Reading a nanobody interface with the thioesterase PaaD

The target is the phenylacetic acid degradation protein PaaD, a thioesterase from Desulfurella. The site is a set of strands and an adjoining loop, and the binder is a 120-residue nanobody.

Target sequence: MNVVEFLKENDQVSKWLNIDVVEAKEGYVCTQMTVRKGMLNAAGVCHGGVIFSLSDYTFAIASNIYGNVALAISANINFANAAKEGDVLIAKAKELNRTRKLGIYVITVERESDNKLIAVFNGEVFIKSESILKR

Starting nanobody: QLQLVESGGGLVQAGGSLRLSCTASGFIIPNGWFRQGPGKEREFVASIGLYSGKPYYADSVKGRFTISRDNAKNTLYLQMNSLKSEDTAVYYCAARDPSASYKTGEYPYWGKGTRVTVSS

Predicted starting complex, target first:
């Protein structure tokens, strides 16, 4: 079992949200999610917390794919546009920098139909020497 | 090197049908059709989601056109039924690199186009 398979099988929030991993490799991760009725806020658009969770899952894959435990120490999201029920959201993680101890990532979330930017997520991890798969 | 090759255009009577094809070489994936009528700007016709496979259509073609993809051949299709004189245009295939990011509606790779003429 590799790290991506481990995360896919054990992250219960991603299962609850039905987030699919489209591609995962060192330096680049892409996920997708369809906005469902149960994800809507009181204004009738996709809840910001759901978009955060999509971004955070994508970030977790990108930062942990190397095998070392990578712990989030900072996460920030900016919402650019609303997403509606039925929209397909594409989250892409890009690794901006990775040292032995620190990783910096940007995740963009876009609507597939028109490529409109929905959100930008920035995250930083502390990288430990221990293996994620030892568990 | 990187090429998009459209085919299937031609002259057809109103009410008729045509099927456009677009085959890409290299790492680009064709997923959009656009058209440019005489004296008009290029407009969106249809696209297919790179990740979901979901089709998206301009209102003017919904119910008449069907977009599809053969991933094994890296080929995009547009089945155009119930053609109208207003559909007369040069049809362009558009493609993206799936590993890249793009602005809304941005396509960096374009075919040369295939002419469709609908006679009344």
């Amino acid at each position: 079992m590799n790290v991506v398979e481990f995360l896919k099988e054990n992250d219960q929030v991603s299962k609850w949200l039905n987030i699919d991993v489209v591609e995962a490799k060192e330096g680049y991760v892409c996920t997708q999610m369809t906005v469902r009725k149960g994800m809507l806020n009181a204004a009738g658009v996709c809840h910001g917390g759901v978009i955060f969770s999509l971004s955070d899952y994508t970030f977790a894959i990108a930062s942990n794919i190397y095998g070392n435990v990578a712990l989030a120490i900072s996460a920030n999201i900016n919402f650019a546009n609303a997403a509606k029920e039925g929209d397909v959201l594409i989250a892409k993680a890009k690794e901006l920098n990775r040292t032995r101890k620190l990783g910096i990532y940007v995740i963009t979330v876009e609507r597939e139909s028109d490529n409109k930017l929905i959100a930008v997520f920035n995250g930083e991890v502390f990288i430990k020497s221990e293996s994620i798969l030892k568990r | 090197q990187l090429q998009l090759v459209e085919s299937g255009g031609g002259l057809v009577q109103a009410g008729g049908s045509l099927r456009l094809s677009c085959t890409a070489s290299g790492f680009i994936i064709p997923n959009g059709w656009f058209r440019q009528g005489p004296g008009k700007e290029r407009e969106f016709v249809a696209s297919i989601g790179l990740y979901s496979g979901k089709p998206y259509y301009a209102d003017s073609v919904k119910g008449r056109f069907t977009i599809s993809r053969d991933n094994a051949k890296n080929t995009l299709y547009l089945q155009m039924n119930s053609l109208k004189s207003e559909d007369t245009a040069v049809y362009y295939c558009a493609a993206r690199d799936p590993s890249a990011s793009y602005k809304t509606g941005e396509y960096p790779y374009w075919g040369k186009g295939t002419r469709v003429t609908v006679s009344s």

Numbering is sequential along each chain, not by an antibody scheme. The target's strands present residues including E23, Y28, C30, I90, K92, K94, T108 and E110, and its loop spans E112 to L117. All structures and binding effects here are computed, not measured, and reflect how a prediction model judges the interface. Each variant is made from and compared with the baseline, the best design so far.

Problem: Is binding preserved, improved, or reduced following Y51R, in the binder's CDR2 loop?

Solution: Predicted binding is greatly reduced. The tyrosine lies against target V22, C30, I90 and K92, and hydrogen-bonds to K92 and, through its backbone, to E112. The arginine variant cannot be placed reliably, but a positive charge plausibly suits this lysine-edged, nonpolar patch poorly.

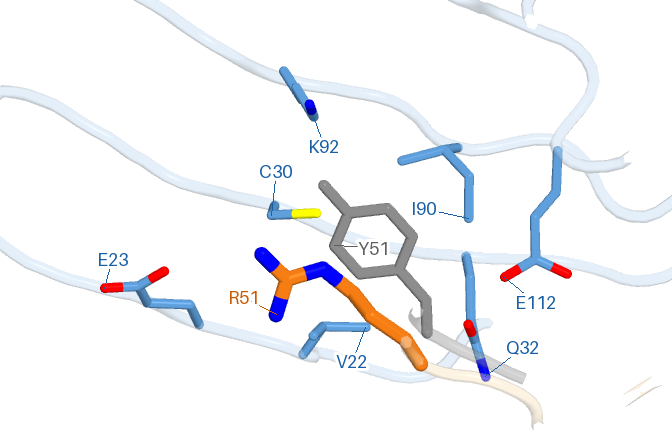
Y51R near target V22, C30, I90 and K92, with the old side chain gray, the new one orange and target residues blue. Throughout, dashed lines are the polar contacts of just the one model drawn; the text follows the consensus of the predictions, so the two can differ.

Problem: If R96H, in CDR3, were the only difference from the baseline, would binding remain the same?

Solution: No, it is expected to decrease. Arginine touches and hydrogen-bonds to target N115. The shorter histidine may not reach, though there is no trustworthy pose to confirm this.

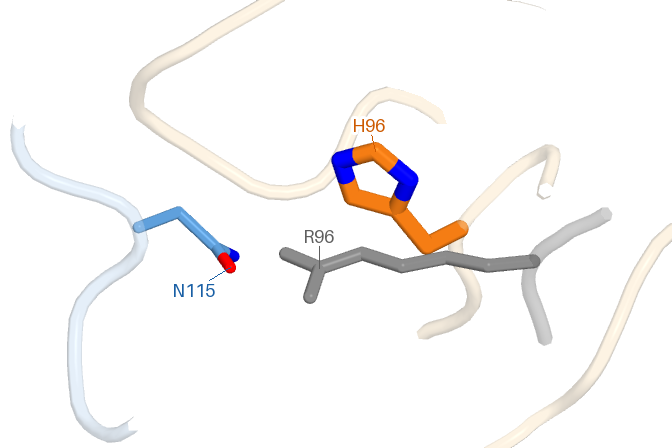
R96H beside target N115.

Problem: How does the CDR3 mutation Y102L affect affinity?

Solution: No discernible effect is predicted, so the baseline stands. Tyrosine only grazes target E110, whereas leucine rests on target K94 and V106. Binder S47 gains a hydrogen bond to the backbone of target S113, and binder R96 a salt bridge to target E110, while binder K54 loses its bond to the backbone of target G86. These changes may offset one another.

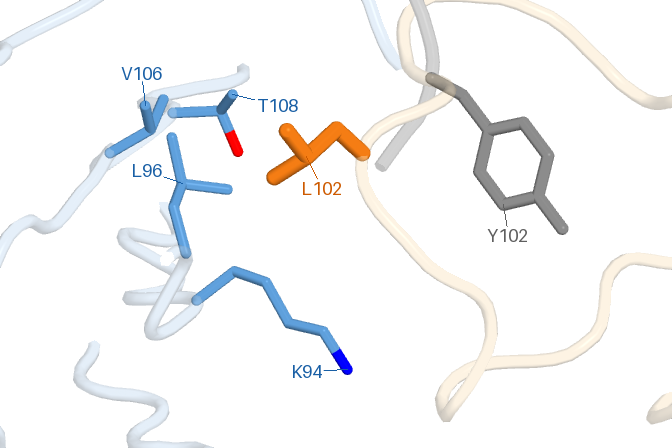
Y102L near target K94 and V106, with the old binder overlaid on the new pose.

Problem: Does T104N, also in CDR3, confer improved recognition of the target?

Solution: No; predicted recognition is about the same, and threonine stays. Both residues lean on target K116. Asparagine also touches target L117 and hydrogen-bonds to its backbone, but a new polar contact may only repay the cost of displacing water.

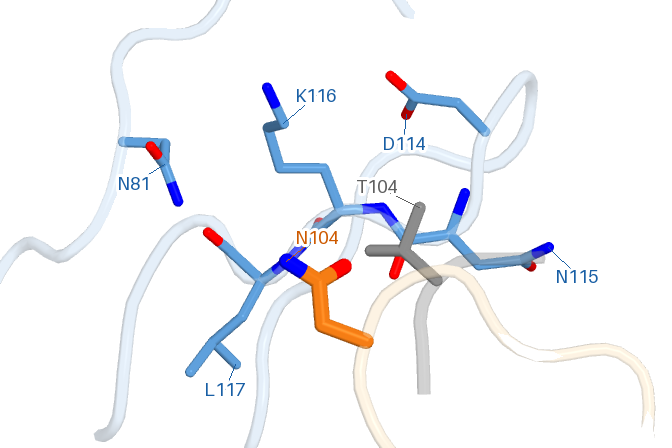
T104N near target K116 and L117.

Problem: Is binding preserved, improved, or reduced following K103M, at the neighboring position?

Solution: Modelled binding improves, and this variant becomes the baseline. Lysine has no lasting contact, and methionine merely brushes target L117. The bonds of binder S47, R96 and K54 change just as with Y102L, so they alone cannot explain the gain. Shedding a positive charge near a lysine-rich surface may help.

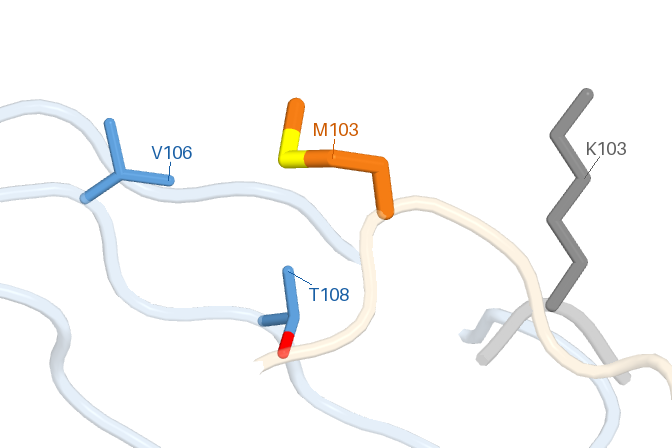
K103M near target V106 and T108, with the old binder overlaid on the new pose.

Problem: If T104N were the only difference from this baseline, which carries M103, would binding remain the same?

Solution: No, it is predicted to increase, and N104 is carried forward. Threonine has no consistent partner here, while asparagine skims target N115, K116 and L117. Binder Y51 now rests on target E112, and binder K54 regains its bond to target G86. The benefit may therefore lie in how the whole binder sits. A mutation that is neutral in one background can matter in another.

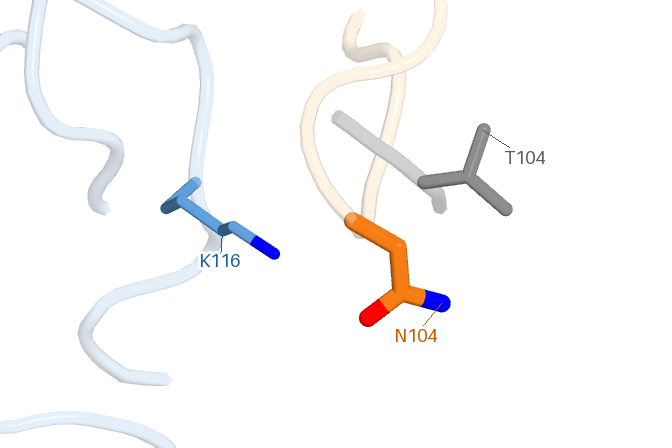
T104N near target K116, with the old binder overlaid on the new pose.

Problem: What effect does R96Y have on affinity?

Solution: Computed affinity decreases. Arginine, although close to the like charge of target K92, forms a salt bridge with target E110 and a hydrogen bond to N115. Uncharged tyrosine holds neither. New backbone bonds from binder M103 and N104 to target E110 apparently do not compensate.

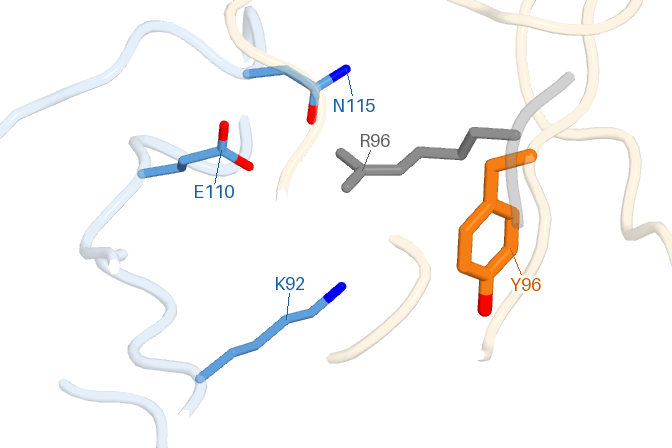
R96Y near target K92, E110 and N115.

Problem: Does the CDR3 mutation S99Y confer improved recognition?

Solution: Yes, predicted recognition improves, and Y99 joins the baseline. Small serine only skirts target Y28 and K92. Tyrosine lies against target E23 and Y28 and hydrogen-bonds to E23. A long aromatic side chain with a polar tip seems well matched to this pairing of a ring and an acid.

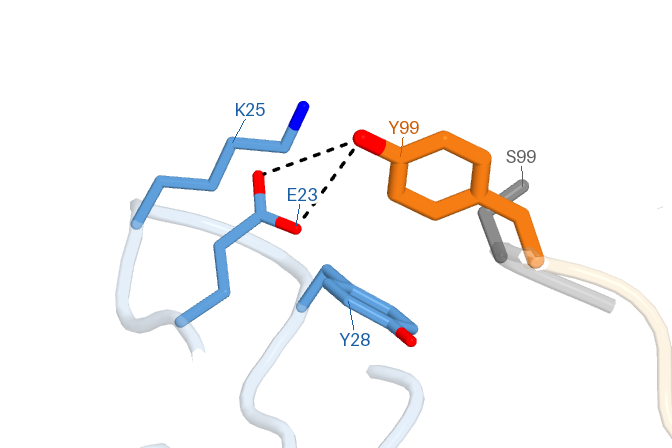
S99Y near target E23, K25 and Y28.

Problem: Is binding preserved, improved, or reduced following R96V?

Solution: Binding is predicted to be reduced. Short, nonpolar valine gives up the salt bridge to target E110 and the hydrogen bond to N115, which it hardly reaches. Binder S101 and M103 also lose their packing against target T108 and L117, respectively, suggesting that the disturbance spreads along CDR3.

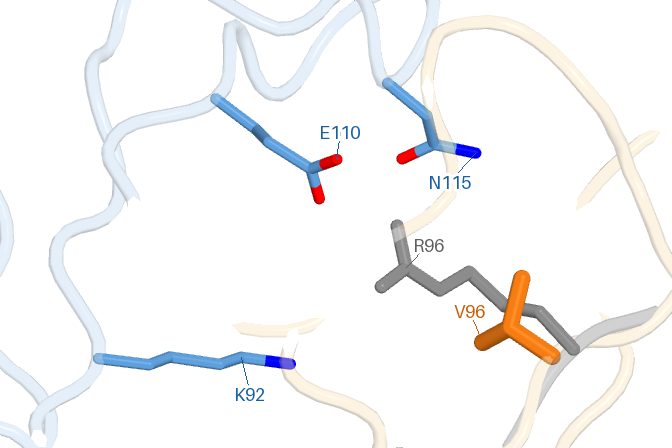
R96V near target K92, E110 and N115.

Problem: If G105Q, late in CDR3, were the only difference from the baseline, would binding remain the same?

Solution: No, it is expected to fall sharply. Glycine sits lightly against target D114, N115 and K116, while glutamine finds no stable partner. Such faint contacts do not explain so large a loss. The loop may need glycine's small size or its unusual backbone freedom.

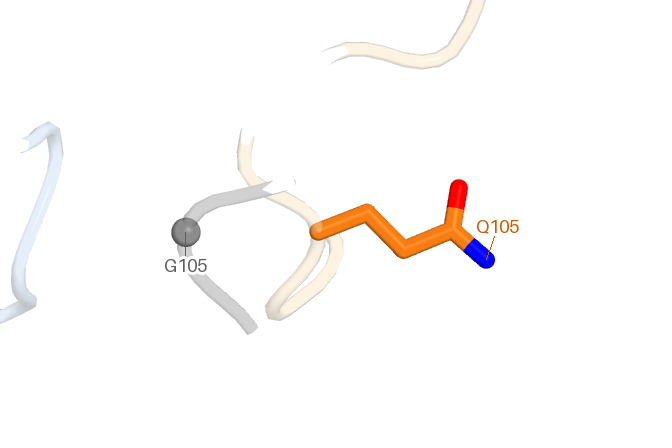
G105Q with the old binder overlaid on the new pose and no target residue close enough to draw.

Problem: How does Y99G affect affinity?

Solution: Predicted affinity drops steeply. Glycine only brushes target Y28 and K92, losing the ring's packing and the hydrogen bond to target E23. It may also loosen the loop. A new backbone bond from binder Y102 to target E110 does not appear to make up for this.

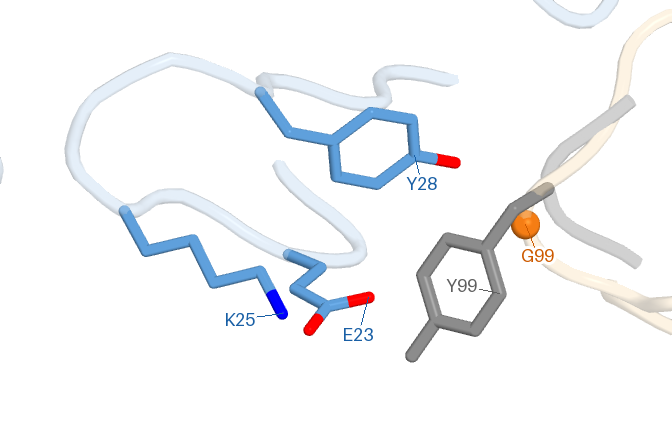
Y99G near target E23, K25 and Y28.

Problem: Does A100W, in the middle of CDR3, confer improved recognition?

Solution: No, modelled recognition becomes much worse. Alanine's backbone hydrogen-bonds to target K92. Tryptophan reaches target Y28 but loses that bond, and binder S101 no longer packs against target T108. The bulky ring probably pushes this stretch out of its close fit with the strands.

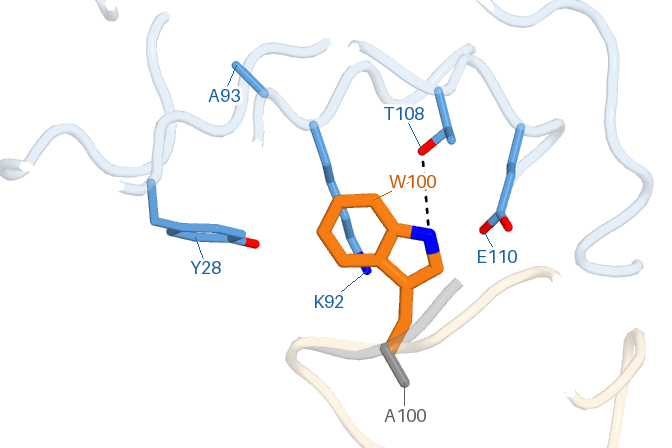
A100W near target Y28, K92 and T108.

Problem: Is binding preserved, improved, or reduced following Y51R in the current baseline?

Solution: Predicted binding is reduced, and this time there is a pose to inspect. Arginine lies on target V22, C30 and I90, forms a salt bridge with E23 and hydrogen-bonds to Y28. However, it loses tyrosine's bonds to target K92 and E112 and puts a positive charge beside K92. Those costs, with contacts lost by binder R96, S101 and M103, likely outweigh the new bridge.

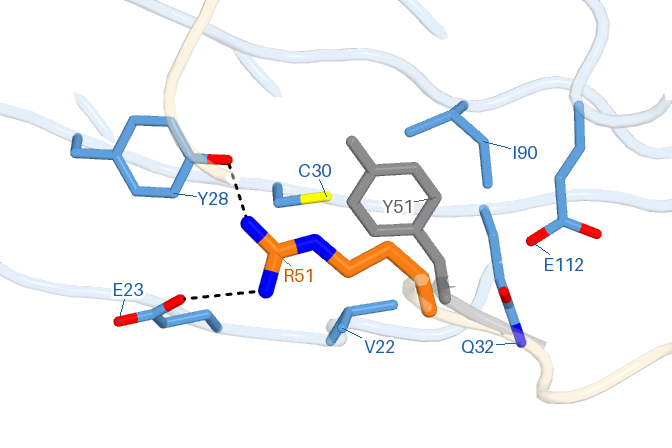
Y51R near target E23, Y28, C30, I90 and E112.

Problem: If A100E were the only difference from the baseline, would binding remain the same?

Solution: Yes, it is expected to stay about the same, and alanine is retained. Glutamate keeps the backbone bond to target K92 without adding a salt bridge. Binder G105 gains a backbone bond to target N115, to no evident benefit. Nearby target lysines may make the negative charge easy to accommodate.

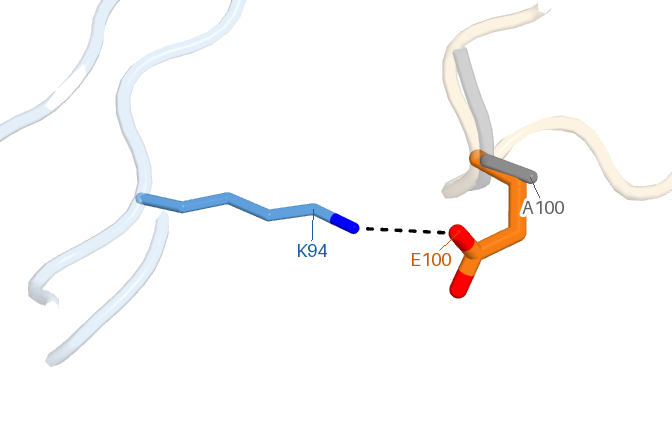
A100E near target K94.

Problem: What effect does Y107W, toward the end of CDR3, have on affinity?

Solution: No clear change is predicted, so tyrosine stays. It just grazes target N115, while the larger tryptophan rests on target D114 and N115. Covering these polar loop residues with more aromatic surface probably earns little.

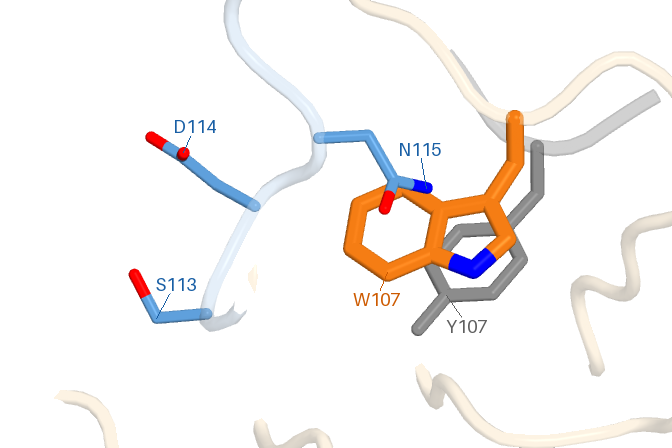
Y107W near target S113, D114 and N115.

Problem: Does A100K confer improved recognition?

Solution: No, predicted recognition worsens greatly. The backbone bond to target K92 survives, but binder R96 loses its salt bridge with target E110, and binder Y51 its packing against target E112. Since glutamate is tolerated here, repulsion from target K92 and K94 is a likelier cause than length alone.

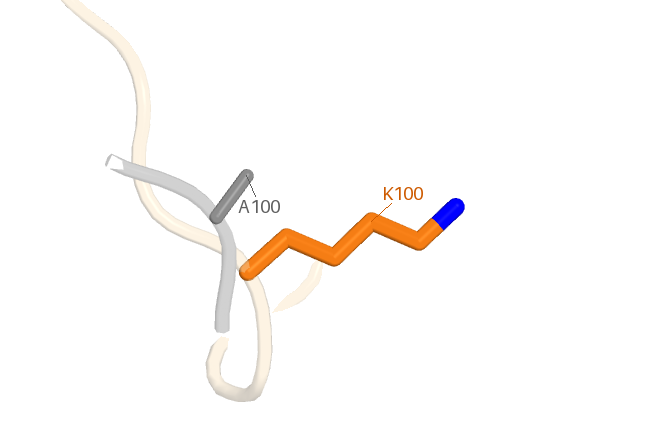
A100K, with no target residue close enough to draw.

Problem: Is binding preserved, improved, or reduced following R96S?

Solution: Computed binding is greatly reduced. Serine keeps none of arginine's contacts with target E110 and N115, presumably because it lacks both reach and charge. Binder Y99 also loses its hydrogen bond to target E23. New backbone bonds from binder L50 to target E112 and from binder P98 to target Y28 seem poor replacements.

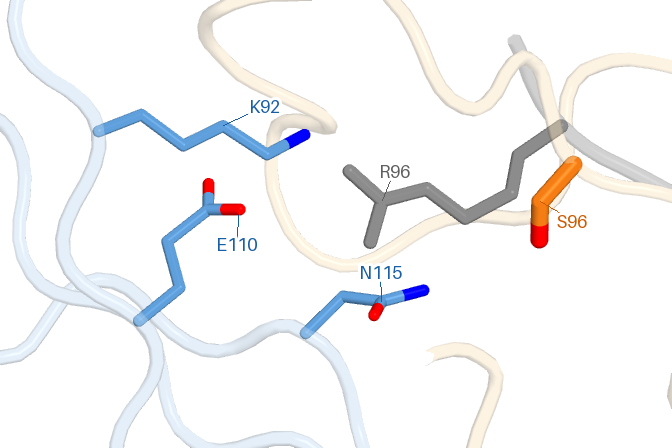
R96S near target K92, E110 and N115.

The best design overall carries S99Y, K103M and T104N. It is predicted to bind far better than the starting nanobody, with moderate confidence in the modelled interface.

Final nanobody: QLQLVESGGGLVQAGGSLRLSCTASGFIIPNGWFRQGPGKEREFVASIGLYSGKPYYADSVKGRFTISRDNAKNTLYLQMNSLKSEDTAVYYCAARDPYASYMNGEYPYWGKGTRVTVSS

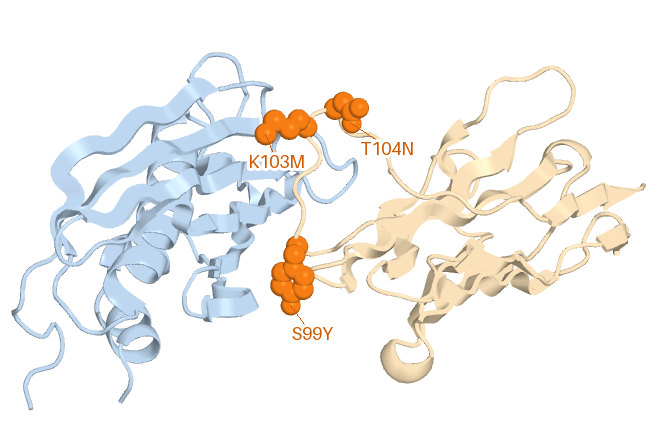
The final complex, with the target pale blue, the binder pale orange and the side chains of Y99, M103 and N104 as orange spheres.

The predictions favor a binder that holds this site with both CDR2 and CDR3. In CDR2, tyrosine at 51 covers target C30, I90 and K92 and joins binder S52 and Y56 in hydrogen-bonding to target E112. In CDR3, a long, positive arginine at 96 reaches target E110 and N115, and tyrosine at 99 meets target E23 and Y28. Alanine or glutamate at 100 keeps a backbone bond to target K92. Methionine at 103, asparagine at 104 alongside it, and glycine at 105 are favored beside the target's loop.

The predictions argue against positive charge at binder positions 51, 100 and 103, a bulky ring at 100, glycine at 99, glutamine at 105, and every replacement tried for R96. Extra packing at 102 or 107 brings no clear predicted gain.